A tyrosine on a loop is the landmark of this site on an SMI1/KNR4 family protein, which also presents a tryptophan, several leucines and several aspartates. All structures here are computed, and every binding outcome is inferred from them rather than measured.

Target sequence: MSEQQPAEVPAEVVEAGRVRLAEWLTAQAPSPDLGATPEDLADWQARPAEEFLVFVPPGYANQVFLVAEHGVSSFAPSEQSLEEAMAAARPQA

Starting minibinder, 66 residues: RELKAEYLPKIEKEIEKKNGEGLKEVIRKILDDEDFKALLYAWEKTSGGDFNLFRRILRRYFRRKQ

Modelled complex:
């Protein structure tokens, strides 16, 4: 299995991020049936950006997801740039 | 909650066309308010636009109601 990332992220790190993302999606959902499992996200591409692992759903991009040690968040690419979304996702000092 | 057999082909048609806006309109027209809100959330938020994941969520949602 080959990864196409310039600064390669170890597979175990991507998998841990996928697990955290799936848990977050399920916790956000109105019911568990509307959430996701890590297996559901297996084909979502992940790439690093600063302290974030960025997950991009295939298909029609309604949301892009940011996973970091400090939390999980999402943004609509039609409304924000990745840089804006990363700034918004950081804890305020 | 029961998905009428005539509705799945209409939803699948919009998925096959990869038409996210059309998908929302079809869901609104054929589902009651509770199901519409649930599936719209799944399409926009949980799946993030992943048609295959939305399809799996759709089938999970109605399976438990059958």
């Amino acid at each position: 299995m080959s990864e196409q990332q310039p600064a390669e992220v170890p597979a175990e790190v991507v998998e841990a991020g996928r697990v955290r993302l799936a848990e977050w999606l399920t916790a956000q959902a109105p019911s568990p049936d509307l959430g996701a499992t890590p297996e559901d996200l297996a084909d979502w591409q992940a790439r690093p950006a600063e302290e974030f692992l960025v997950f991009v759903p295939p298909g029609y991009a309604n949301q892009v997801f940011l996973v970091a040690e400090h939390g999980v968040s999402s943004f609509a690419p039609s409304e924000q740039s990745l840089e804006e979304a990363m700034a918004a996702a950081r804890p305020q000092a | 909650r029961e998905l009428k057999a005539e509705y799945l082909p209409k939803i699948e048609k919009e998925i096959e066309k990869k038409n996210g806006e059309g998908l929302k309109e079809v869901i609104r027209k054929i589902l009651d308010d509770e199901d519409f809100k649930a599936l719209l959330y799944a399409w926009e938020k949980t799946s993030g636009g992943d048609f295959n994941l939305f399809r799996r969520i759709l089938r999970r949602y109605f399976r438990r109601k059958q």

Swaps are always in the binder. Each mutant is built on, and compared with, the baseline, meaning the best design so far.

## Mutant 1: A42L/G48H

Is binding increased, decreased or unchanged by A42L/G48H?

Prediction: Greatly decreased. Binder G48 sits in a loop, hydrogen-bonding backbone to backbone with target N62 and Q63, while A42 in helix 3 grazes target L34. The mutant cannot be placed reliably on the target. Added bulk may be responsible, but the two swaps cannot be separated here.

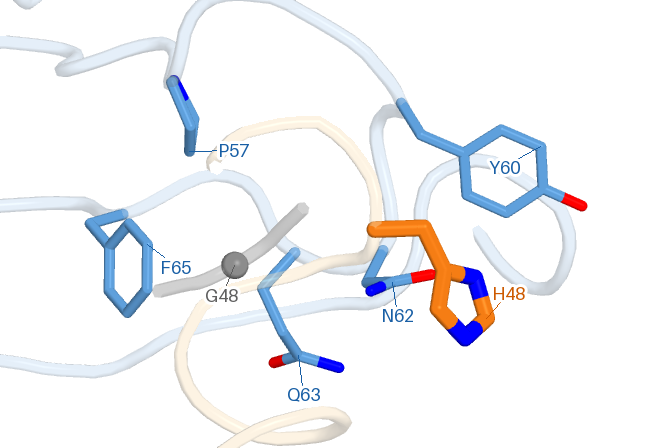
G48H laid onto the earlier pose, with the old residue gray, the new one orange and target P57, Y60, N62, Q63 and F65 blue. In every panel, a dashed line is a polar contact in that particular model; only those that persist from model to model count as bonds in the text.

## Mutant 2: G20P/A38N

Would G20P/A38N make a stronger or a weaker candidate?

Prediction: Stronger, it seems. In binder helix 2, G20 has no lasting contact, whereas proline rests against target Y60, a common pairing of rings. Binder position 38, in helix 3, meets target L34 before and after. The proline contact is a plausible cause, though neither swap is tested alone. Both enter the baseline.

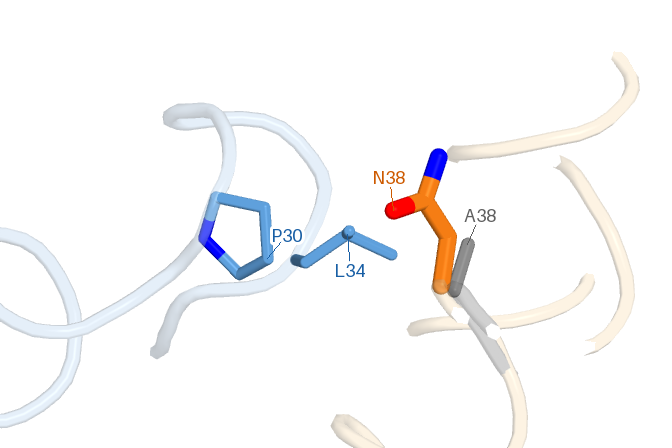
A38N beside target P30 and L34.

## Mutant 3: Y41I/E44R

Does Y41I/E44R do anything to binding at all?

Prediction: Yes, it weakens it sharply. Y41, in binder helix 3, hydrogen-bonds to the backbone of target Q28 and lies against A29 and P30. Binder E44 only brushes target N62 and Q63. No convincing complex emerges for the mutant. Isoleucine lacks tyrosine's ring and hydroxyl, but the charge reversal may also contribute.

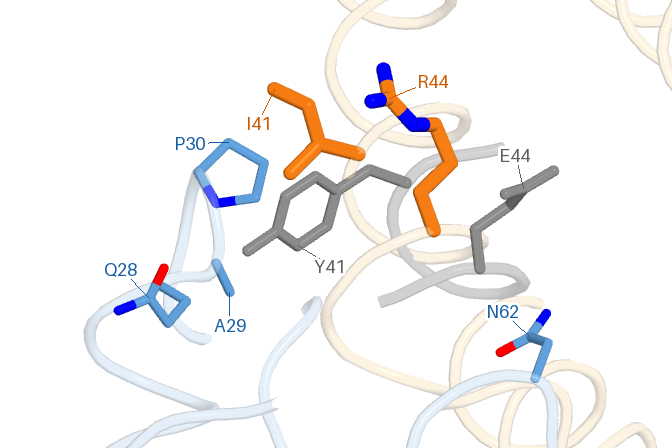
Y41I/E44R with target Q28, A29, P30 and N62.

## Mutant 4: G48I

Is G48I likely to gain or lose affinity?

Prediction: Likely to lose a great deal. In this baseline, the loop glycine bonds to the backbones of target A61, N62 and Q63. Isoleucine alone is enough to leave the binding pose uncertain, probably because a branched side chain obstructs that close approach or distorts the loop.

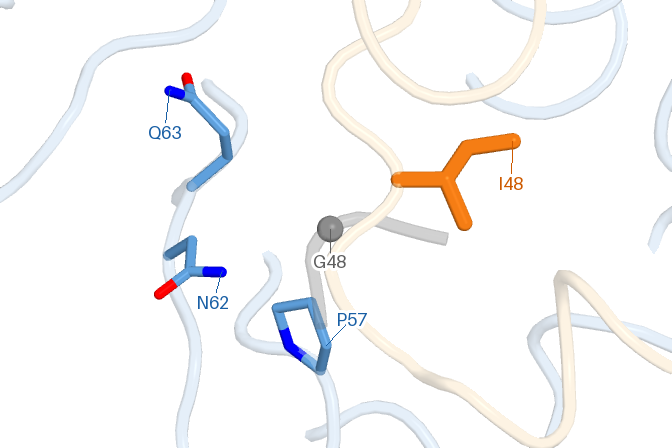
G48I near target P57, N62 and Q63.

## Mutant 5: E44P

What is the verdict on E44P?

Prediction: Strongly detrimental. Binder E44 hardly reaches target N62 and Q63, so its contacts do not explain why the mutant has no dependable pose. Proline lacks the backbone NH that a helix uses for hydrogen bonding, and may disrupt helix 3.

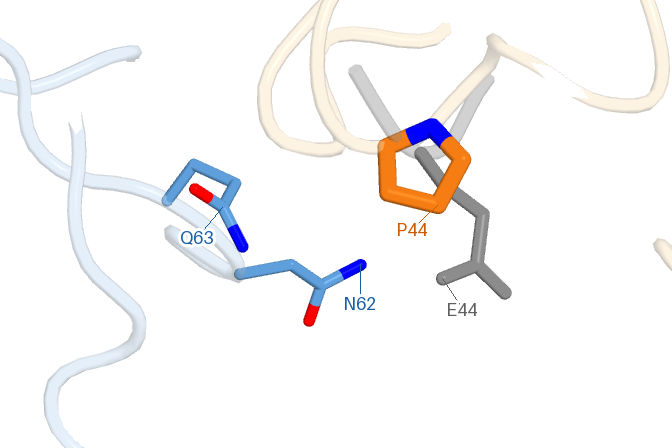
E44P near target N62 and Q63.

## Mutant 6: T46I

Does T46I weaken binding?

Prediction: No, it strengthens it. T46, in binder helix 3, hydrogen-bonds to the backbone of target L34 and touches G35. Isoleucine gives up the bond, keeps G35 and reaches target L25 and A29.

Covering these nonpolar residues seems to outweigh losses elsewhere too: binder Y41 leaves target A29, and binder G48 and G49 lose backbone bonds to target Q63 and Y60, respectively. T46I joins the baseline.

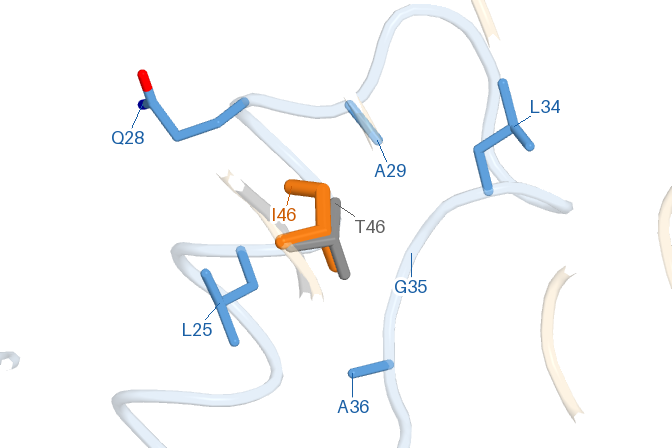
T46I among target L25, Q28, A29, L34, G35 and A36.

## Mutant 7: G49Q

Does G49Q leave binding increased, decreased or unchanged?

Prediction: Greatly decreased. The binder's loop glycine skims target P58, G59, Y60 and N62, while glutamine skims only N62. Binder P20 and K45 come away from target Y60 and Q63, and binder G48 loses its bond to target A61. A salt bridge gained between binder R64 and target D33 does not compensate. The loop may need glycine's flexibility to sit closely.

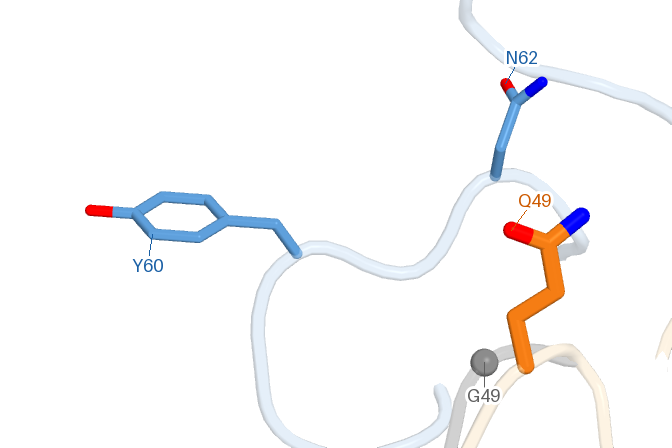
G49Q beside target Y60 and N62.

## Mutant 8: Y41I/D50L

Would Y41I/D50L be a stronger or a weaker candidate?

Prediction: Much weaker, it seems. Binder Y41 bonds to the backbone of target Q28 and covers P30. D50, in the binder's loop, bonds to target W44 and touches P58, although it lies near the like-charged D43. Leucine would remove that repulsion along with the hydrogen bond. The mutant has no trustworthy pose, and either swap could be responsible.

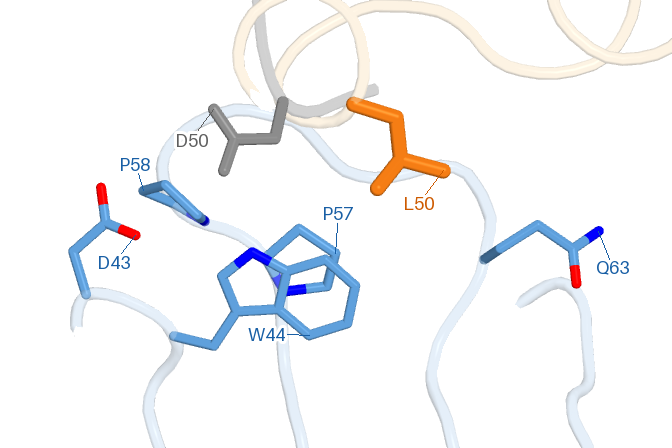
D50L with target D43, W44, P57, P58 and Q63.

## Mutant 9: K45W/G48H

Does K45W/G48H affect binding at all?

Prediction: Yes, it weakens it. K45, in binder helix 3, lies against target Q63, whereas tryptophan merely grazes target L25. Histidine trades the glycine's backbone bonds to target A61 and N62 for contact with P57, Q63 and F65. A side chain can therefore fit at position 48, but the new packing apparently fails to repay the pair's losses.

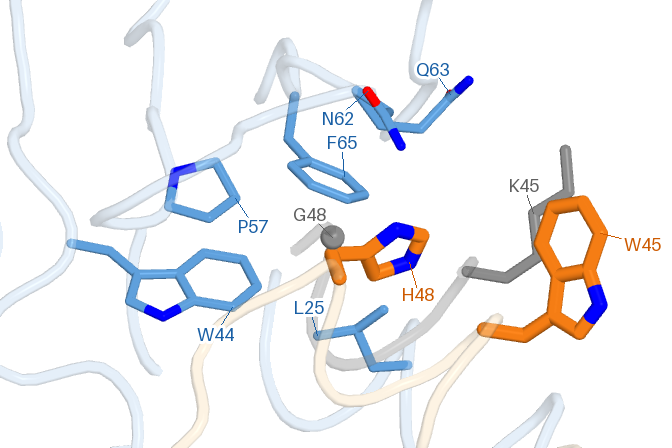
K45W/G48H with target L25, W44, P57, N62, Q63 and F65.

## Mutant 10: I57Y

Should I57Y be expected to gain or lose affinity?

Prediction: Likely to lose heavily. I57, in binder helix 4, rests on target L34. Tyrosine keeps that contact and bonds to the backbones of L34 and G35. Binder W43, I46 and R64 also gain interactions with target Y60, Q28 and D33.

However, binder N38 and L53 lose their packing against target L34 and W44, and binder R60 loses a bond to target G35. The contacts alone do not explain so large a drop, though the bigger ring may displace its neighbours.

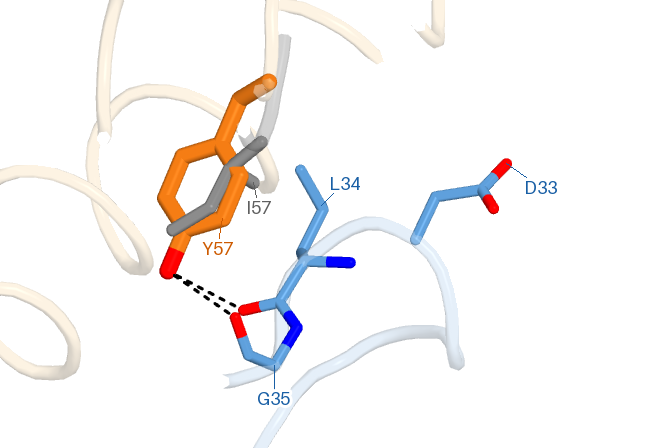
I57Y beside target D33, L34 and G35.

## Mutant 11: R64S

What is the verdict on R64S?

Prediction: Beneficial. In this baseline, R64 in binder helix 4 touches target D33 without forming a salt bridge. Serine keeps the contact and adds a hydrogen bond, although binder R60 loses its bond to target G35. A short hydroxyl side chain may engage the carboxylate at less cost than a long, mobile arginine. R64S is carried forward.

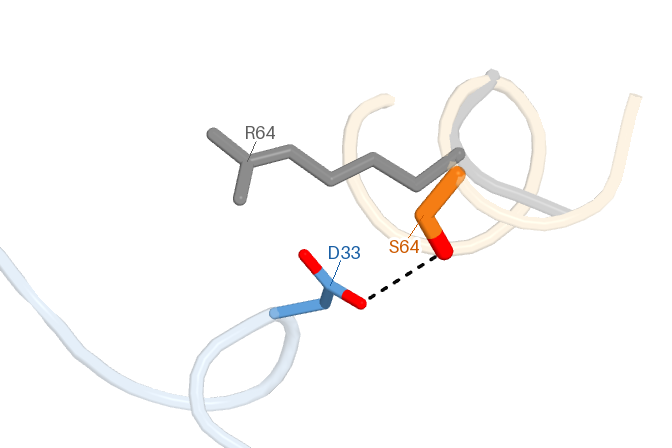
R64S beside target D33.

## Mutant 12: K18S/L53N

Does K18S/L53N weaken binding?

Prediction: Yes, it does. L53, in binder helix 4, lies against target D40 and W44, and asparagine retains only D40. At binder loop position 18, a glancing contact with target Y60 becomes a backbone hydrogen bond, and binder R60 regains its bond to target G35. Losing nonpolar cover on the tryptophan is the likelier cause, though it is not isolated.

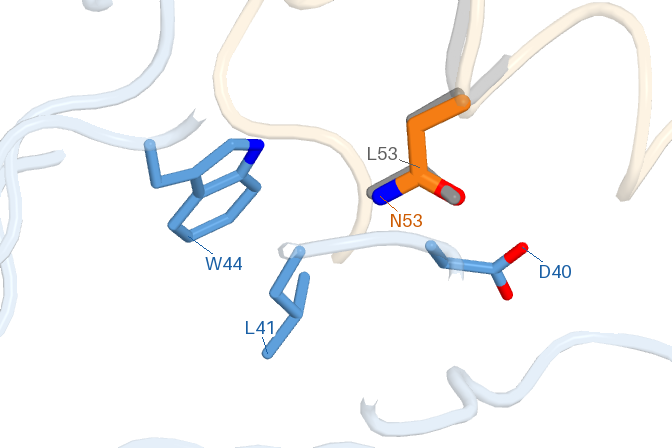
L53N with target D40, L41 and W44.

## Mutant 13: E14A

Is binding increased, decreased or unchanged with E14A?

Prediction: Essentially unchanged. Neither glutamate nor alanine at this position in binder helix 1 makes lasting contact with the target. The baseline keeps E14.

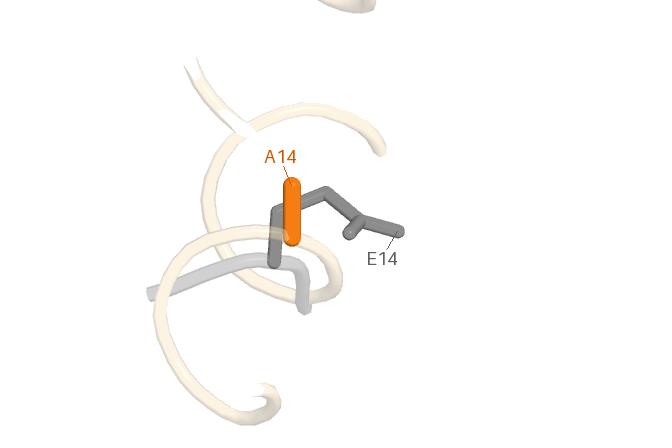
E14A, with no target residue close enough to draw.

## Mutant 14: K18R

Would K18R make the candidate stronger or weaker?

Prediction: Neither; it seems equivalent. Lysine and arginine both carry a positive charge, and from this binder loop each only brushes target Y60. The swap is not kept.

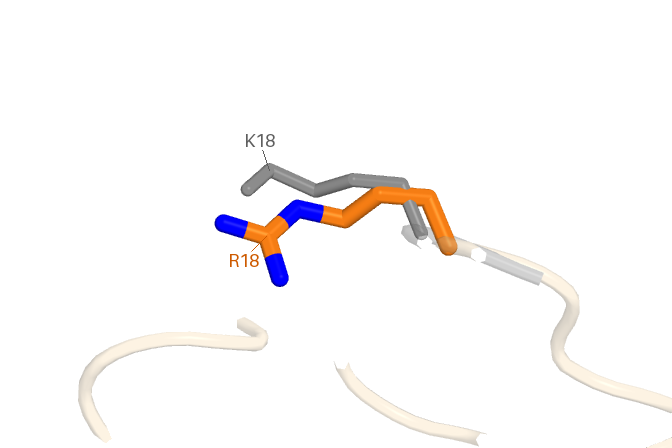
K18R, with no target residue within drawing range.

## Mutant 15: N19S

Does N19S do anything to binding?

Prediction: Not really, it looks neutral. One small polar residue replaces another in a binder loop, and neither steadily touches the target. The baseline stands.

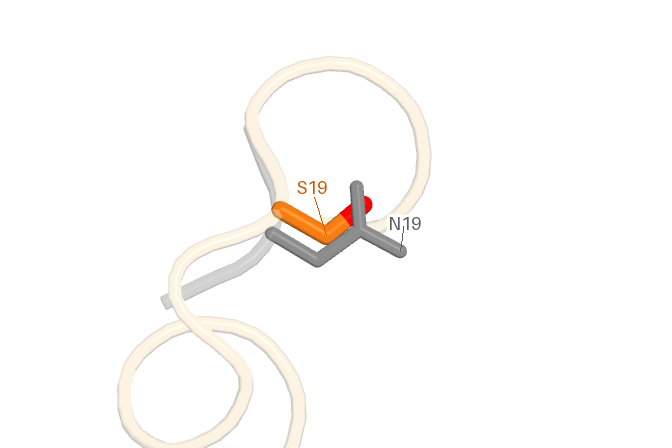
N19S, with no target residue near enough to show.

## Mutant 16: I46T

Is I46T likely to gain or lose affinity?

Prediction: Likely to lose affinity. Binder I46 now contacts target L25, Q28, A29 and G35. Threonine keeps only G35 and restores the bond to the backbone of target L34. Binder Y41 and R60 also recover contacts with target A29 and G35. This reversal agrees with mutant 6: nonpolar packing appears to be worth more here than the hydrogen bond. I46 stays.

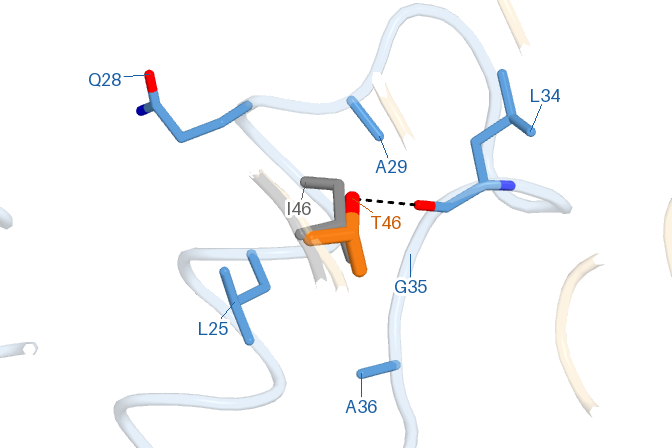
I46T among target L25, Q28, A29, L34, G35 and A36.

## What this target wants

The best design is mutant 11, which carries G20P/A38N/T46I/R64S and is predicted to bind far better than the start, with a confidently modelled interface.

Final sequence: RELKAEYLPKIEKEIEKKNPEGLKEVIRKILDDEDFKNLLYAWEKISGGDFNLFRRILRRYFRSKQ

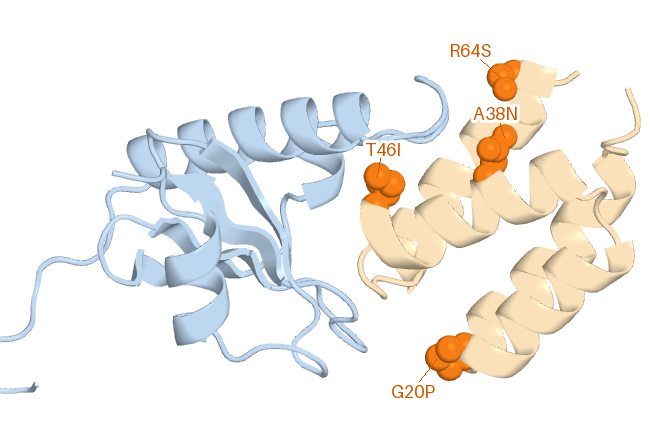
The final complex, with the target pale blue, the binder pale orange and the side chains of G20P/A38N/T46I/R64S as orange spheres.

The predictions favor nonpolar packing at several spots: binder I46 against target L25 and A29, binder L53 against target W44, and binder Y41 against target P30. Binder P20 and F51 meet target Y60, while binder N38, I57 and Y61 gather around target L34.

Polar partners complete the modelled interface. Binder R56 and R60, never varied, form salt bridges with target D40. Binder D50 hydrogen-bonds to target W44, and the small hydroxyl of binder S64 suits target D33. Glycines at binder positions 48 and 49 are favored beside the target's Y60 loop.

The predictions argue against enlarging those glycines, placing proline at 44 or putting tyrosine at 57. Replacing binder Y41, K45, D50 or L53 also looks risky, though that evidence comes only from paired swaps.